# A minibinder for the thiol-disulfide oxidoreductase DCC

The surface this binder covers is mostly helical: a stretch of isoleucines and other nonpolar side chains, bordered by charged residues and a loop bearing a tryptophan. It belongs to the thiol-disulfide oxidoreductase DCC from Rhodobacterales.

Target sequence: MSALDERAATAVLYNADCPICRIEIDHHRRLAAREGLDVTFDDLNDDDARDAWGVTEQEAARRLHVRTPGGILTGFDANLALWRALPRWRILARIAGLPGLRQAGAVIYDRIFGPVVFAMHERRKGR

The binder has 63 residues in three helices and starts as: SQEELKRMAREAIRIYKRNAELGIEAPPEEDQRAMETMLALLFYASATGNLELLQVIYDEANQ

Computed backbone of the complex, before any changes:
């Protein structure tokens, strides 16, 4: 059992250097704090935090990672899991998780949004 | 129109940034609406291949 299994019920590994990702996660962090929810947010740019997740920087930068009691989810499914843990977002998670909508969301998020944002971020860093 | 979408994105991000500075004191309904607007525009731009709108959102978020 990893150290992450002994922490919060929901843990999120995100890229604090990605401005879009930072905005989304900051909103969710504030909501969780306001509601007293057991959600932790780890920055992949923190080597100790990333090492605890057991993923490389590149793996973590490509997709959102969310740990639940059922395991680690990535990409759109990780977003659904995070939304499911948040009261103001839980309804959206139920709708977006419906057959058809889940698959469409995964295609848009994992094949278009994620790669495009990753490429913009890499161009900025790799200049 | 494209210019209206860009304006909506900039406004939503500006409201979000103001609320982020307030922390947990931010008005929760306003904070929720701004985030919903930004996510809707991100998904719309991604689904339609509107890279210009994605770039505007990225740039505004990065300021």

All structures and outcomes here are predictions from a structural model, plausible but untested by experiment. Each step makes one or more replacements in the running best, and they are carried forward only if the variant improves on it.

## Helix 1 and the charged rim

Step 1. The A20Q/I24A variant shows essentially unchanged predicted binding. Binder Ala20 only grazes target Asp26 and Arg30, whereas the longer glutamine hydrogen bonds to Asp26. In the binder's loop, position 24 loses its backbone hydrogen bond to target Arg34. The gain and loss may cancel, and the starting design remains the running best.

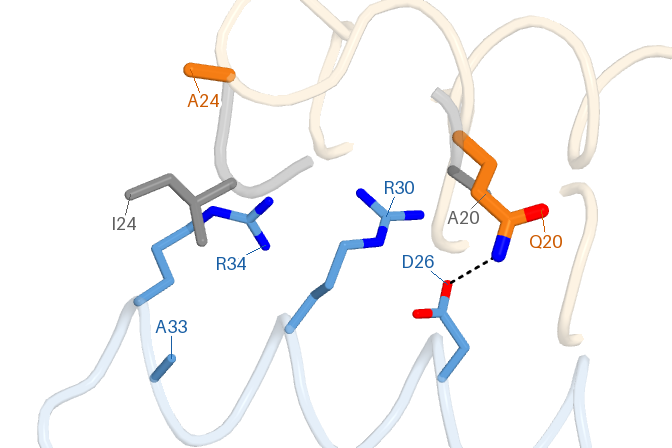
A20Q/I24A beside target Asp26, Arg30 and Arg34, with old side chains gray, new ones orange and target residues blue. Here and below, any dashes link polar atoms that lie close in one sampled model; some don't hold up in repeat predictions, and the text doesn't count them.

## Helix 2, from Trp89 to Ile108 of the target

Step 2. M35F/E36I probably makes a worse binder, according to the model. Binder Met35 lies against target Ile23, Glu24, His27 and Trp89. Phenylalanine gives up Ile23 and His27 and reaches His28, Trp83 and Leu92 instead, while binder Ile36 loses the glutamate's contact with Trp89. A flexible methionine may follow this surface better than a rigid ring, though either replacement could be responsible.

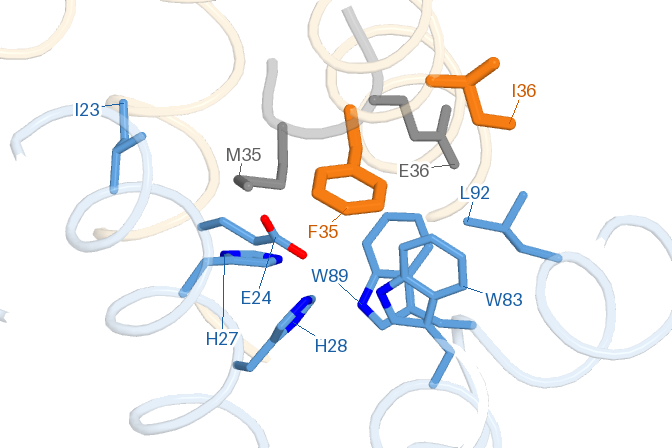
M35F/E36I with target Ile23, Glu24, His27, His28, Trp83, Trp89 and Leu92.

Step 3. I24W/Q32S/M35W is predicted to leave the binder far less able to bind. The variant cannot be placed reliably on the target, so only the old contacts offer clues. Serine is probably too short to rest on target Arg88 and Trp89 as binder Gln32 does, and tryptophan may overfill the Met35 site. The loop beside target Arg34 also receives a bulky ring.

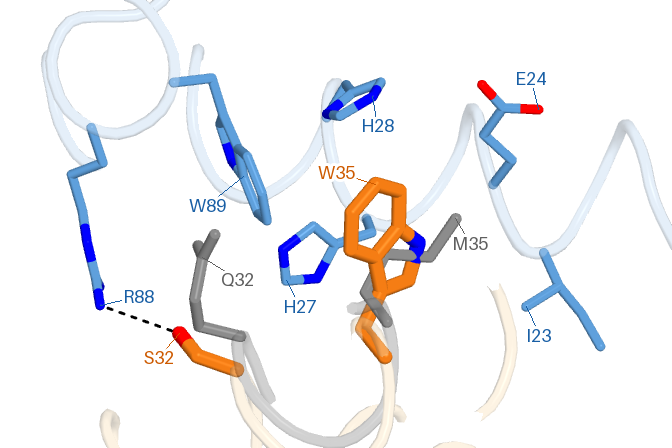
M35W and Q32S near target Ile23, His27, Arg88 and Trp89.

Step 4. D31F/F43V appears highly detrimental to modelled binding, and no dependable complex emerges. Binder Asp31 makes a hydrogen bond to target His27 and a salt bridge with Arg30, neither of which a phenylalanine side chain can supply. Valine has much less reach than binder Phe43, which touches target Phe76, Ile108 and Tyr109. Both ends of helix 2 may therefore lose their hold.

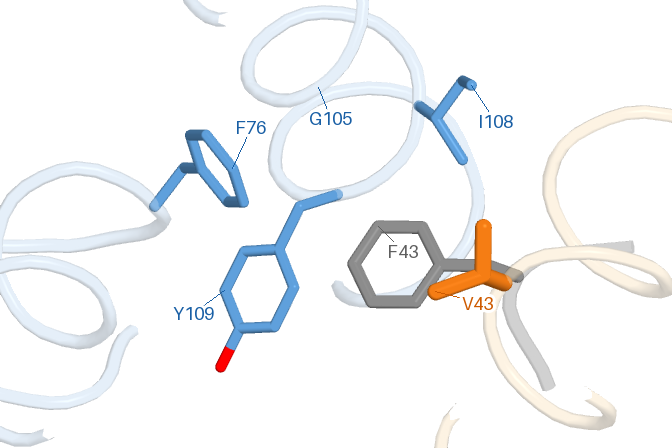
F43V laid onto the earlier design's pose, with target Phe76, Gly105, Ile108 and Tyr109.

Step 5. Against the running best, L39F is predicted to be about equivalent, so it is not kept. Binder Leu39 contacts target Glu24 and Trp89, and phenylalanine exchanges them for Trp83. The larger side chain seems to relocate the packing without improving it.

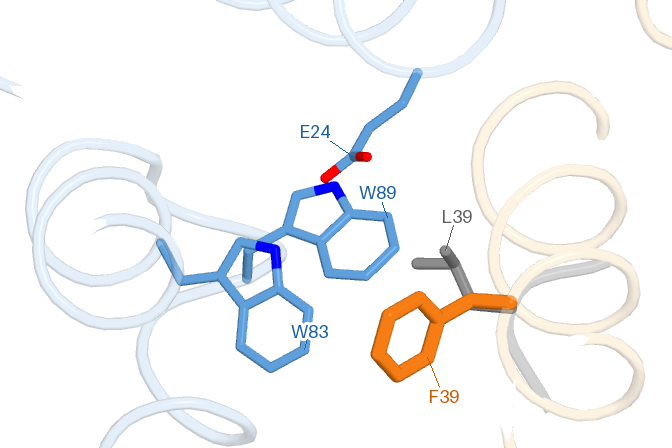
L39F beside target Glu24, Trp83 and Trp89.

Step 6. In the presence of N19R/L39M/F43Q, predicted binding is diminished, and the binder's placement becomes uncertain. Arginine at binder position 19 may be repelled by target Arg30, and Gln43 offers a polar amide to the nonpolar patch around target Ile108. Methionine at 39 is chemically milder, but its effect cannot be separated from theirs.

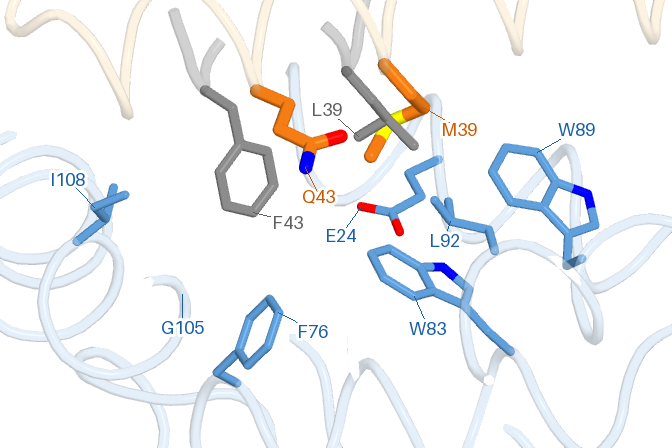
L39M/F43Q with target Glu24, Phe76, Trp83, Trp89 and Ile108.

## Helices 2 and 3 over the nonpolar patch

Step 7. The L54F variant shows better predicted binding and becomes the running best. Binder Leu54 reaches only target Val116. Phenylalanine keeps that contact and adds Ile20 and Phe113, bridging two target helices. The ring probably fills nonpolar space that leucine leaves open.

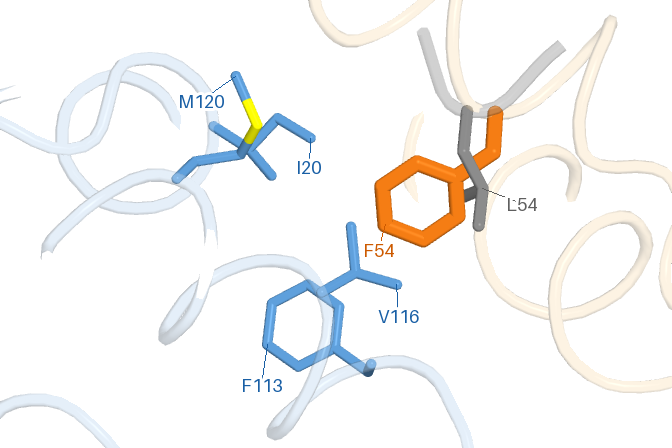
L54F among target Ile20, Phe113, Val116 and Met120.

Step 8. M35L/I57W is expected to be a much worse binder, with no trustworthy bound arrangement. Branched leucine may not thread between target Ile23, His27 and Trp89 as binder Met35 does. Tryptophan at binder position 57 may crowd target Ile20, which Ile57 and Phe54 already touch. Either could account for the loss.

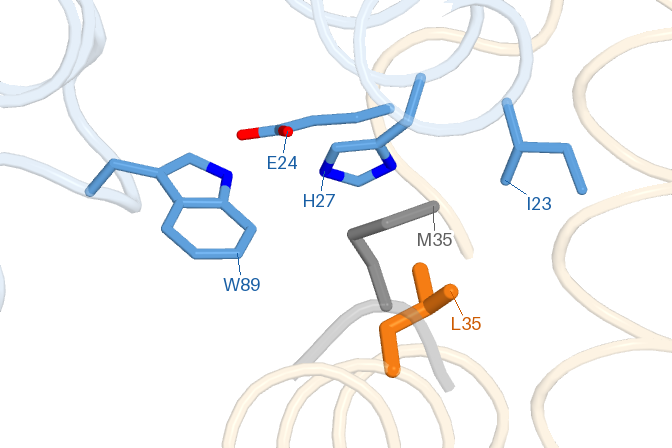
M35L laid onto the earlier design's pose, with target Ile23, Glu24, His27 and Trp89.

Step 9. S46T/N62D is predicted to leave the binder better able to bind, and both replacements join L54F in the running best. Binder Ser46 touches only target Ile112 at this stage, while threonine, with its extra methyl group, also meets Ile108 and Phe113. Binder Asp62 keeps the asparagine's contact with target Pro19 and adds a salt bridge to Arg124. Both changes suit their surroundings, and their shares of the gain are unknown.

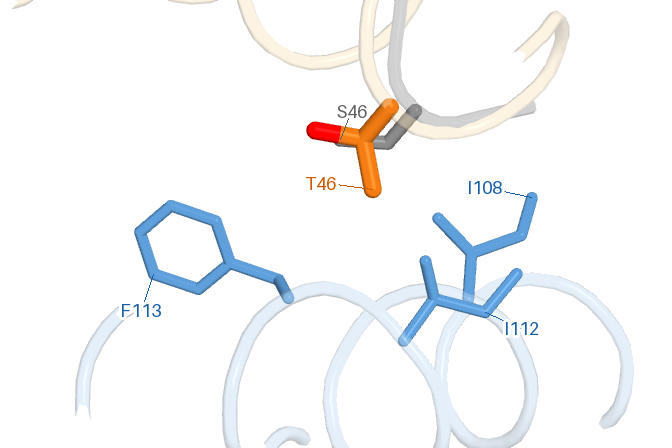
S46T against target Ile108, Ile112 and Phe113.

## The target helix bearing Ile20 and Ile23, and its flanks

Step 10. Y16F/F43E appears severely detrimental to computed binding, and the model cannot settle on a complex. Binder Tyr16 hydrogen bonds to the backbone of target Ile23, and phenylalanine lacks its hydroxyl. Glu43 puts a charge where the binder's ring meets target Ile108. Burying an unpaired charge is generally costly, although this step does not isolate that cost.

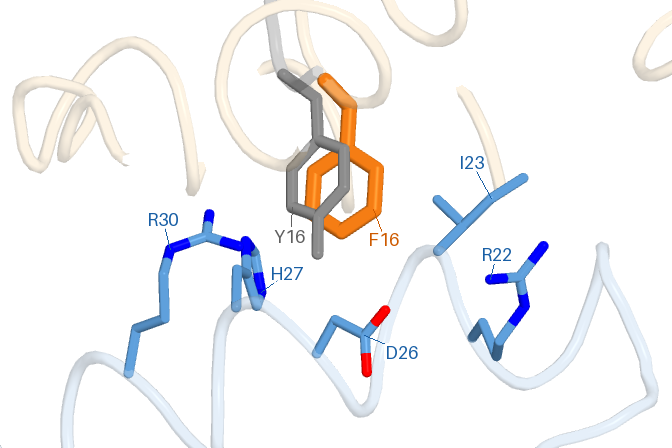
Y16F near target Ile23, Asp26, His27 and Arg30.

Step 11. Compared with the running best, A20E/G23D/L42R is predicted to be far worse. Binder Arg42 keeps the leucine's contacts with target Ile20 and Phe113, and adds a hydrogen bond to the Ile20 backbone and a salt bridge with Glu24. However, binder Glu20 sits near the like charge of target Asp26, binder Asp23 finds no steady partner, and binder Phe54 loses target Phe113. The new polar bonds may not repay the repulsion and disturbed packing.

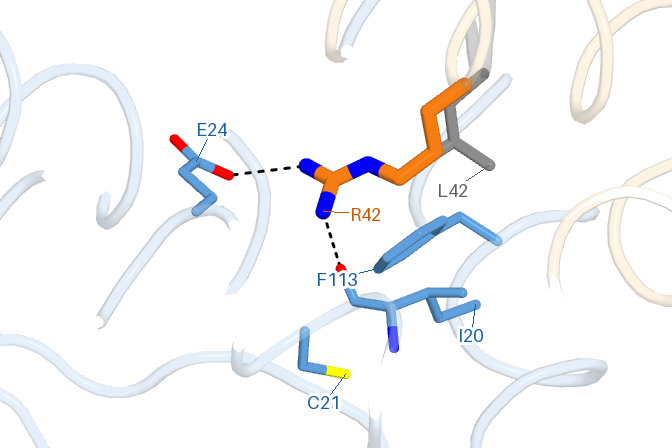
L42R with target Ile20, Cys21, Glu24 and Phe113.

Step 12. With A26E/F54M/D62E present, modelled binding appears greatly diminished. Binder Met54 touches target Ile112 and Val116 but loses the ring's contacts with Ile20 and Phe113. Binder position 26 loses its backbone hydrogen bond to target Arg34, and the salt bridge from binder Asp31 to target Arg30 also disappears. Binder Glu62 preserves the aspartate's contacts, so the other two replacements are the likelier causes.

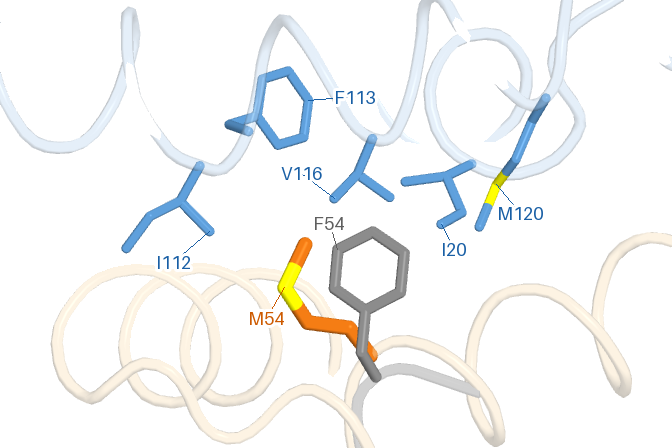
F54M among target Ile20, Ile112, Phe113 and Val116.

Step 13. The M38F/L42Q variant shows about the same predicted binding and is not kept. Binder Phe38 adds target Ile20 to the methionine's contact with Ile23, while Gln42 lies against target Ile20 and Phe113 as leucine does. Nearby, binder Ile13 gains contact with Ile23, but binder Tyr16 loses its hydrogen bond to that residue. A neutral result like this can conceal opposing effects.

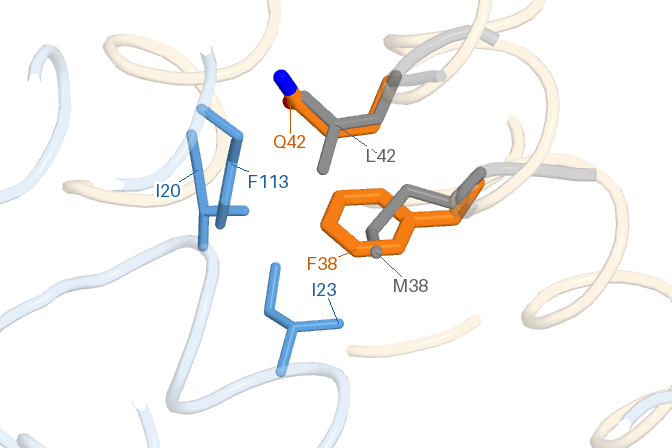
M38F/L42Q beside target Ile20, Ile23 and Phe113.

Step 14. A20L/Q32L/Y58L is probably a far worse binder by the model's estimate, and its position on the target is unresolved. Binder Gln32 hydrogen bonds to target Trp89 and the Arg88 backbone. Binder Tyr58 covers target Pro19, Ile20 and Met120 and hydrogen bonds to Arg124. Leucine side chains can make none of these bonds, which may explain the loss, and binder Leu20 also brings nonpolar bulk to the charged rim.

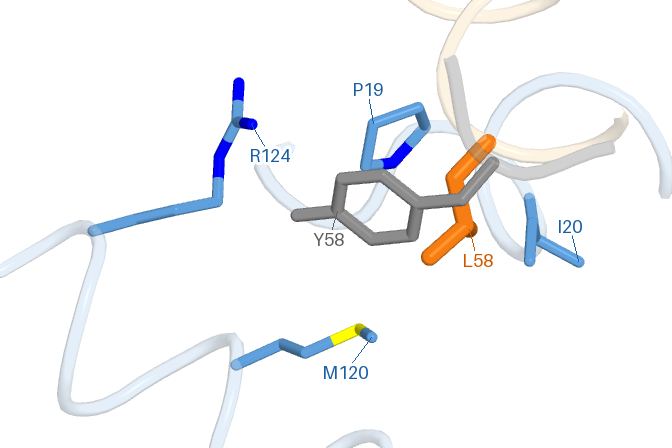
Y58L laid onto the earlier design's pose, with target Pro19, Ile20, Met120 and Arg124.

Step 15. Against the running best, L42Q alone is predicted to be worse. The glutamine still touches target Ile20 and Phe113, but binder Ala47 and Ala61 lose contact with target Ile108 and Ile20, respectively. An amide is probably a poorer partner than leucine for these nonpolar residues. Comparison with step 13 suggests that Phe38 offsets the cost.

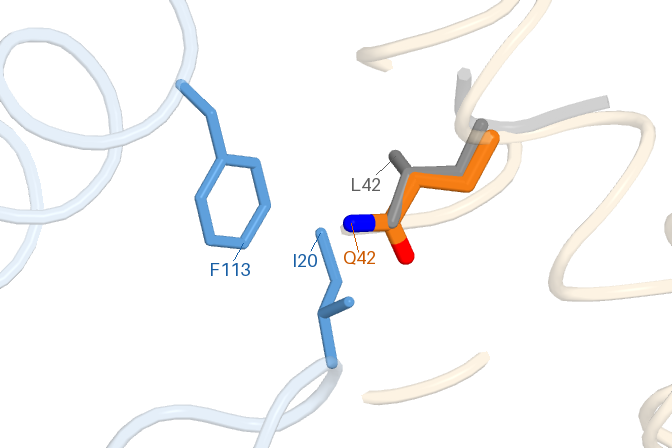
L42Q next to target Ile20 and Phe113.

Step 16. In the presence of N19A/M38F/L42Q, predicted binding is enhanced, and all three are carried forward. Binder Phe38 again spans target Ile20 and Ile23, Gln42 keeps only target Phe113, and binder Asp31 gains a salt bridge with target Arg34. The sole difference from step 13 is N19A, which therefore seems to tip the balance. Its own contacts do not explain why, since asparagine and alanine both just brush target Arg30. Alanine's stronger preference for helices is one possible reason.

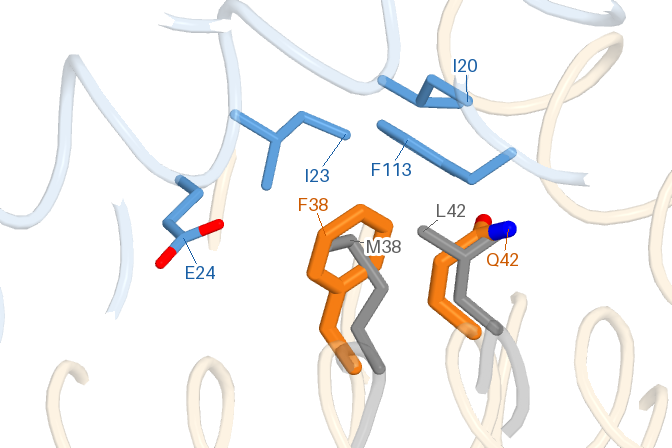
M38F/L42Q with target Ile20, Ile23, Glu24 and Phe113.

## The target helix bearing Phe113 and Val116

Step 17. F54L is predicted to leave the binder less able to bind. Binder Phe54 rests on target Ile20 and Val116, whereas leucine makes no steady contact, and binder Gln42 and Thr46 both lose target Phe113. This reversal agrees with step 7 and suggests that the ring also supports its neighbours' packing.

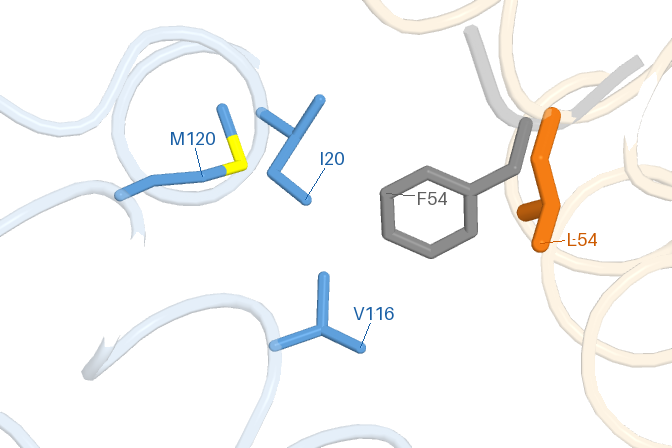
F54L near target Ile20, Val116 and Met120.

Step 18. T46Y appears inconsequential for modelled binding, so threonine stays. Tyrosine keeps target Ile112 and Phe113 but gives up Ile108. Binder Asp62 regains its salt bridge with target Arg124, absent in the running best, while binder Tyr58 loses target Ile20. The extra bulk seems only to redistribute contacts.

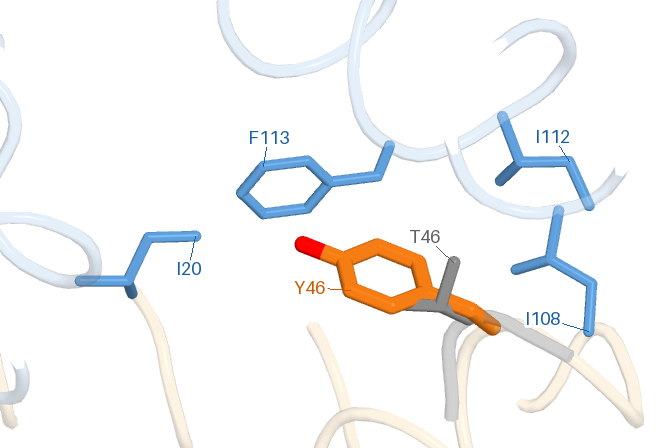
T46Y with target Ile20, Ile108, Ile112 and Phe113.

## The whole interface

The best design comes from step 16 and carries N19A/M38F/L42Q/S46T/L54F/N62D. It is predicted to bind far better than the starting design, with a confidently modelled interface.

Its sequence is: SQEELKRMAREAIRIYKRAAELGIEAPPEEDQRAMETFLALQFYATATGNLELFQVIYDEADQ

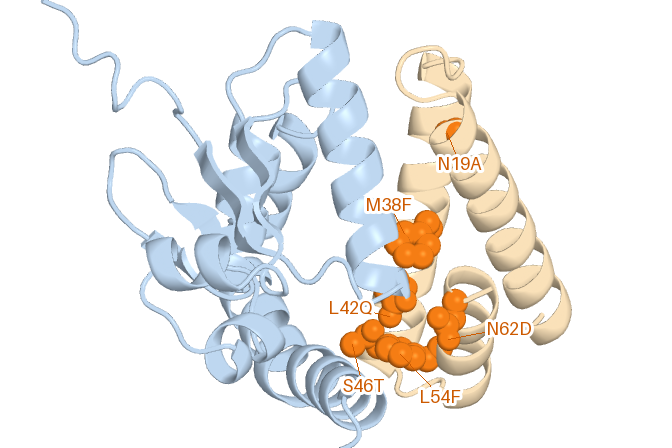
The final complex, with the target pale blue, the binder pale orange and side chains that differ from the start as orange spheres.

The predictions favor close nonpolar coverage of target Ile20, Ile23, Phe113 and Val116. The clearest case is phenylalanine at binder position 54, which outperforms leucine in two backgrounds. Phe38 seems to help alongside Gln42, and Ala19 alongside both. Gln42 is unfavorable by itself, so its presence in the best design is no recommendation. Thr46 and Asp62 help as a pair, although position 46 also accepts tyrosine and the Asp62 salt bridge comes and goes.

The favored binder also keeps flexible Met35 beside target Trp89, nonpolar Phe43 on target Ile108, acidic Asp31 facing target Arg30 and Arg34, and side chains able to hydrogen bond at Tyr16, Gln32 and Tyr58. Every variant altering these fares worse, but always with other replacements present, so their individual importance is inferred. The predictions argue against charges on the nonpolar patch, like charges facing each other at the rim, and bulk added at the expense of existing hydrogen bonds.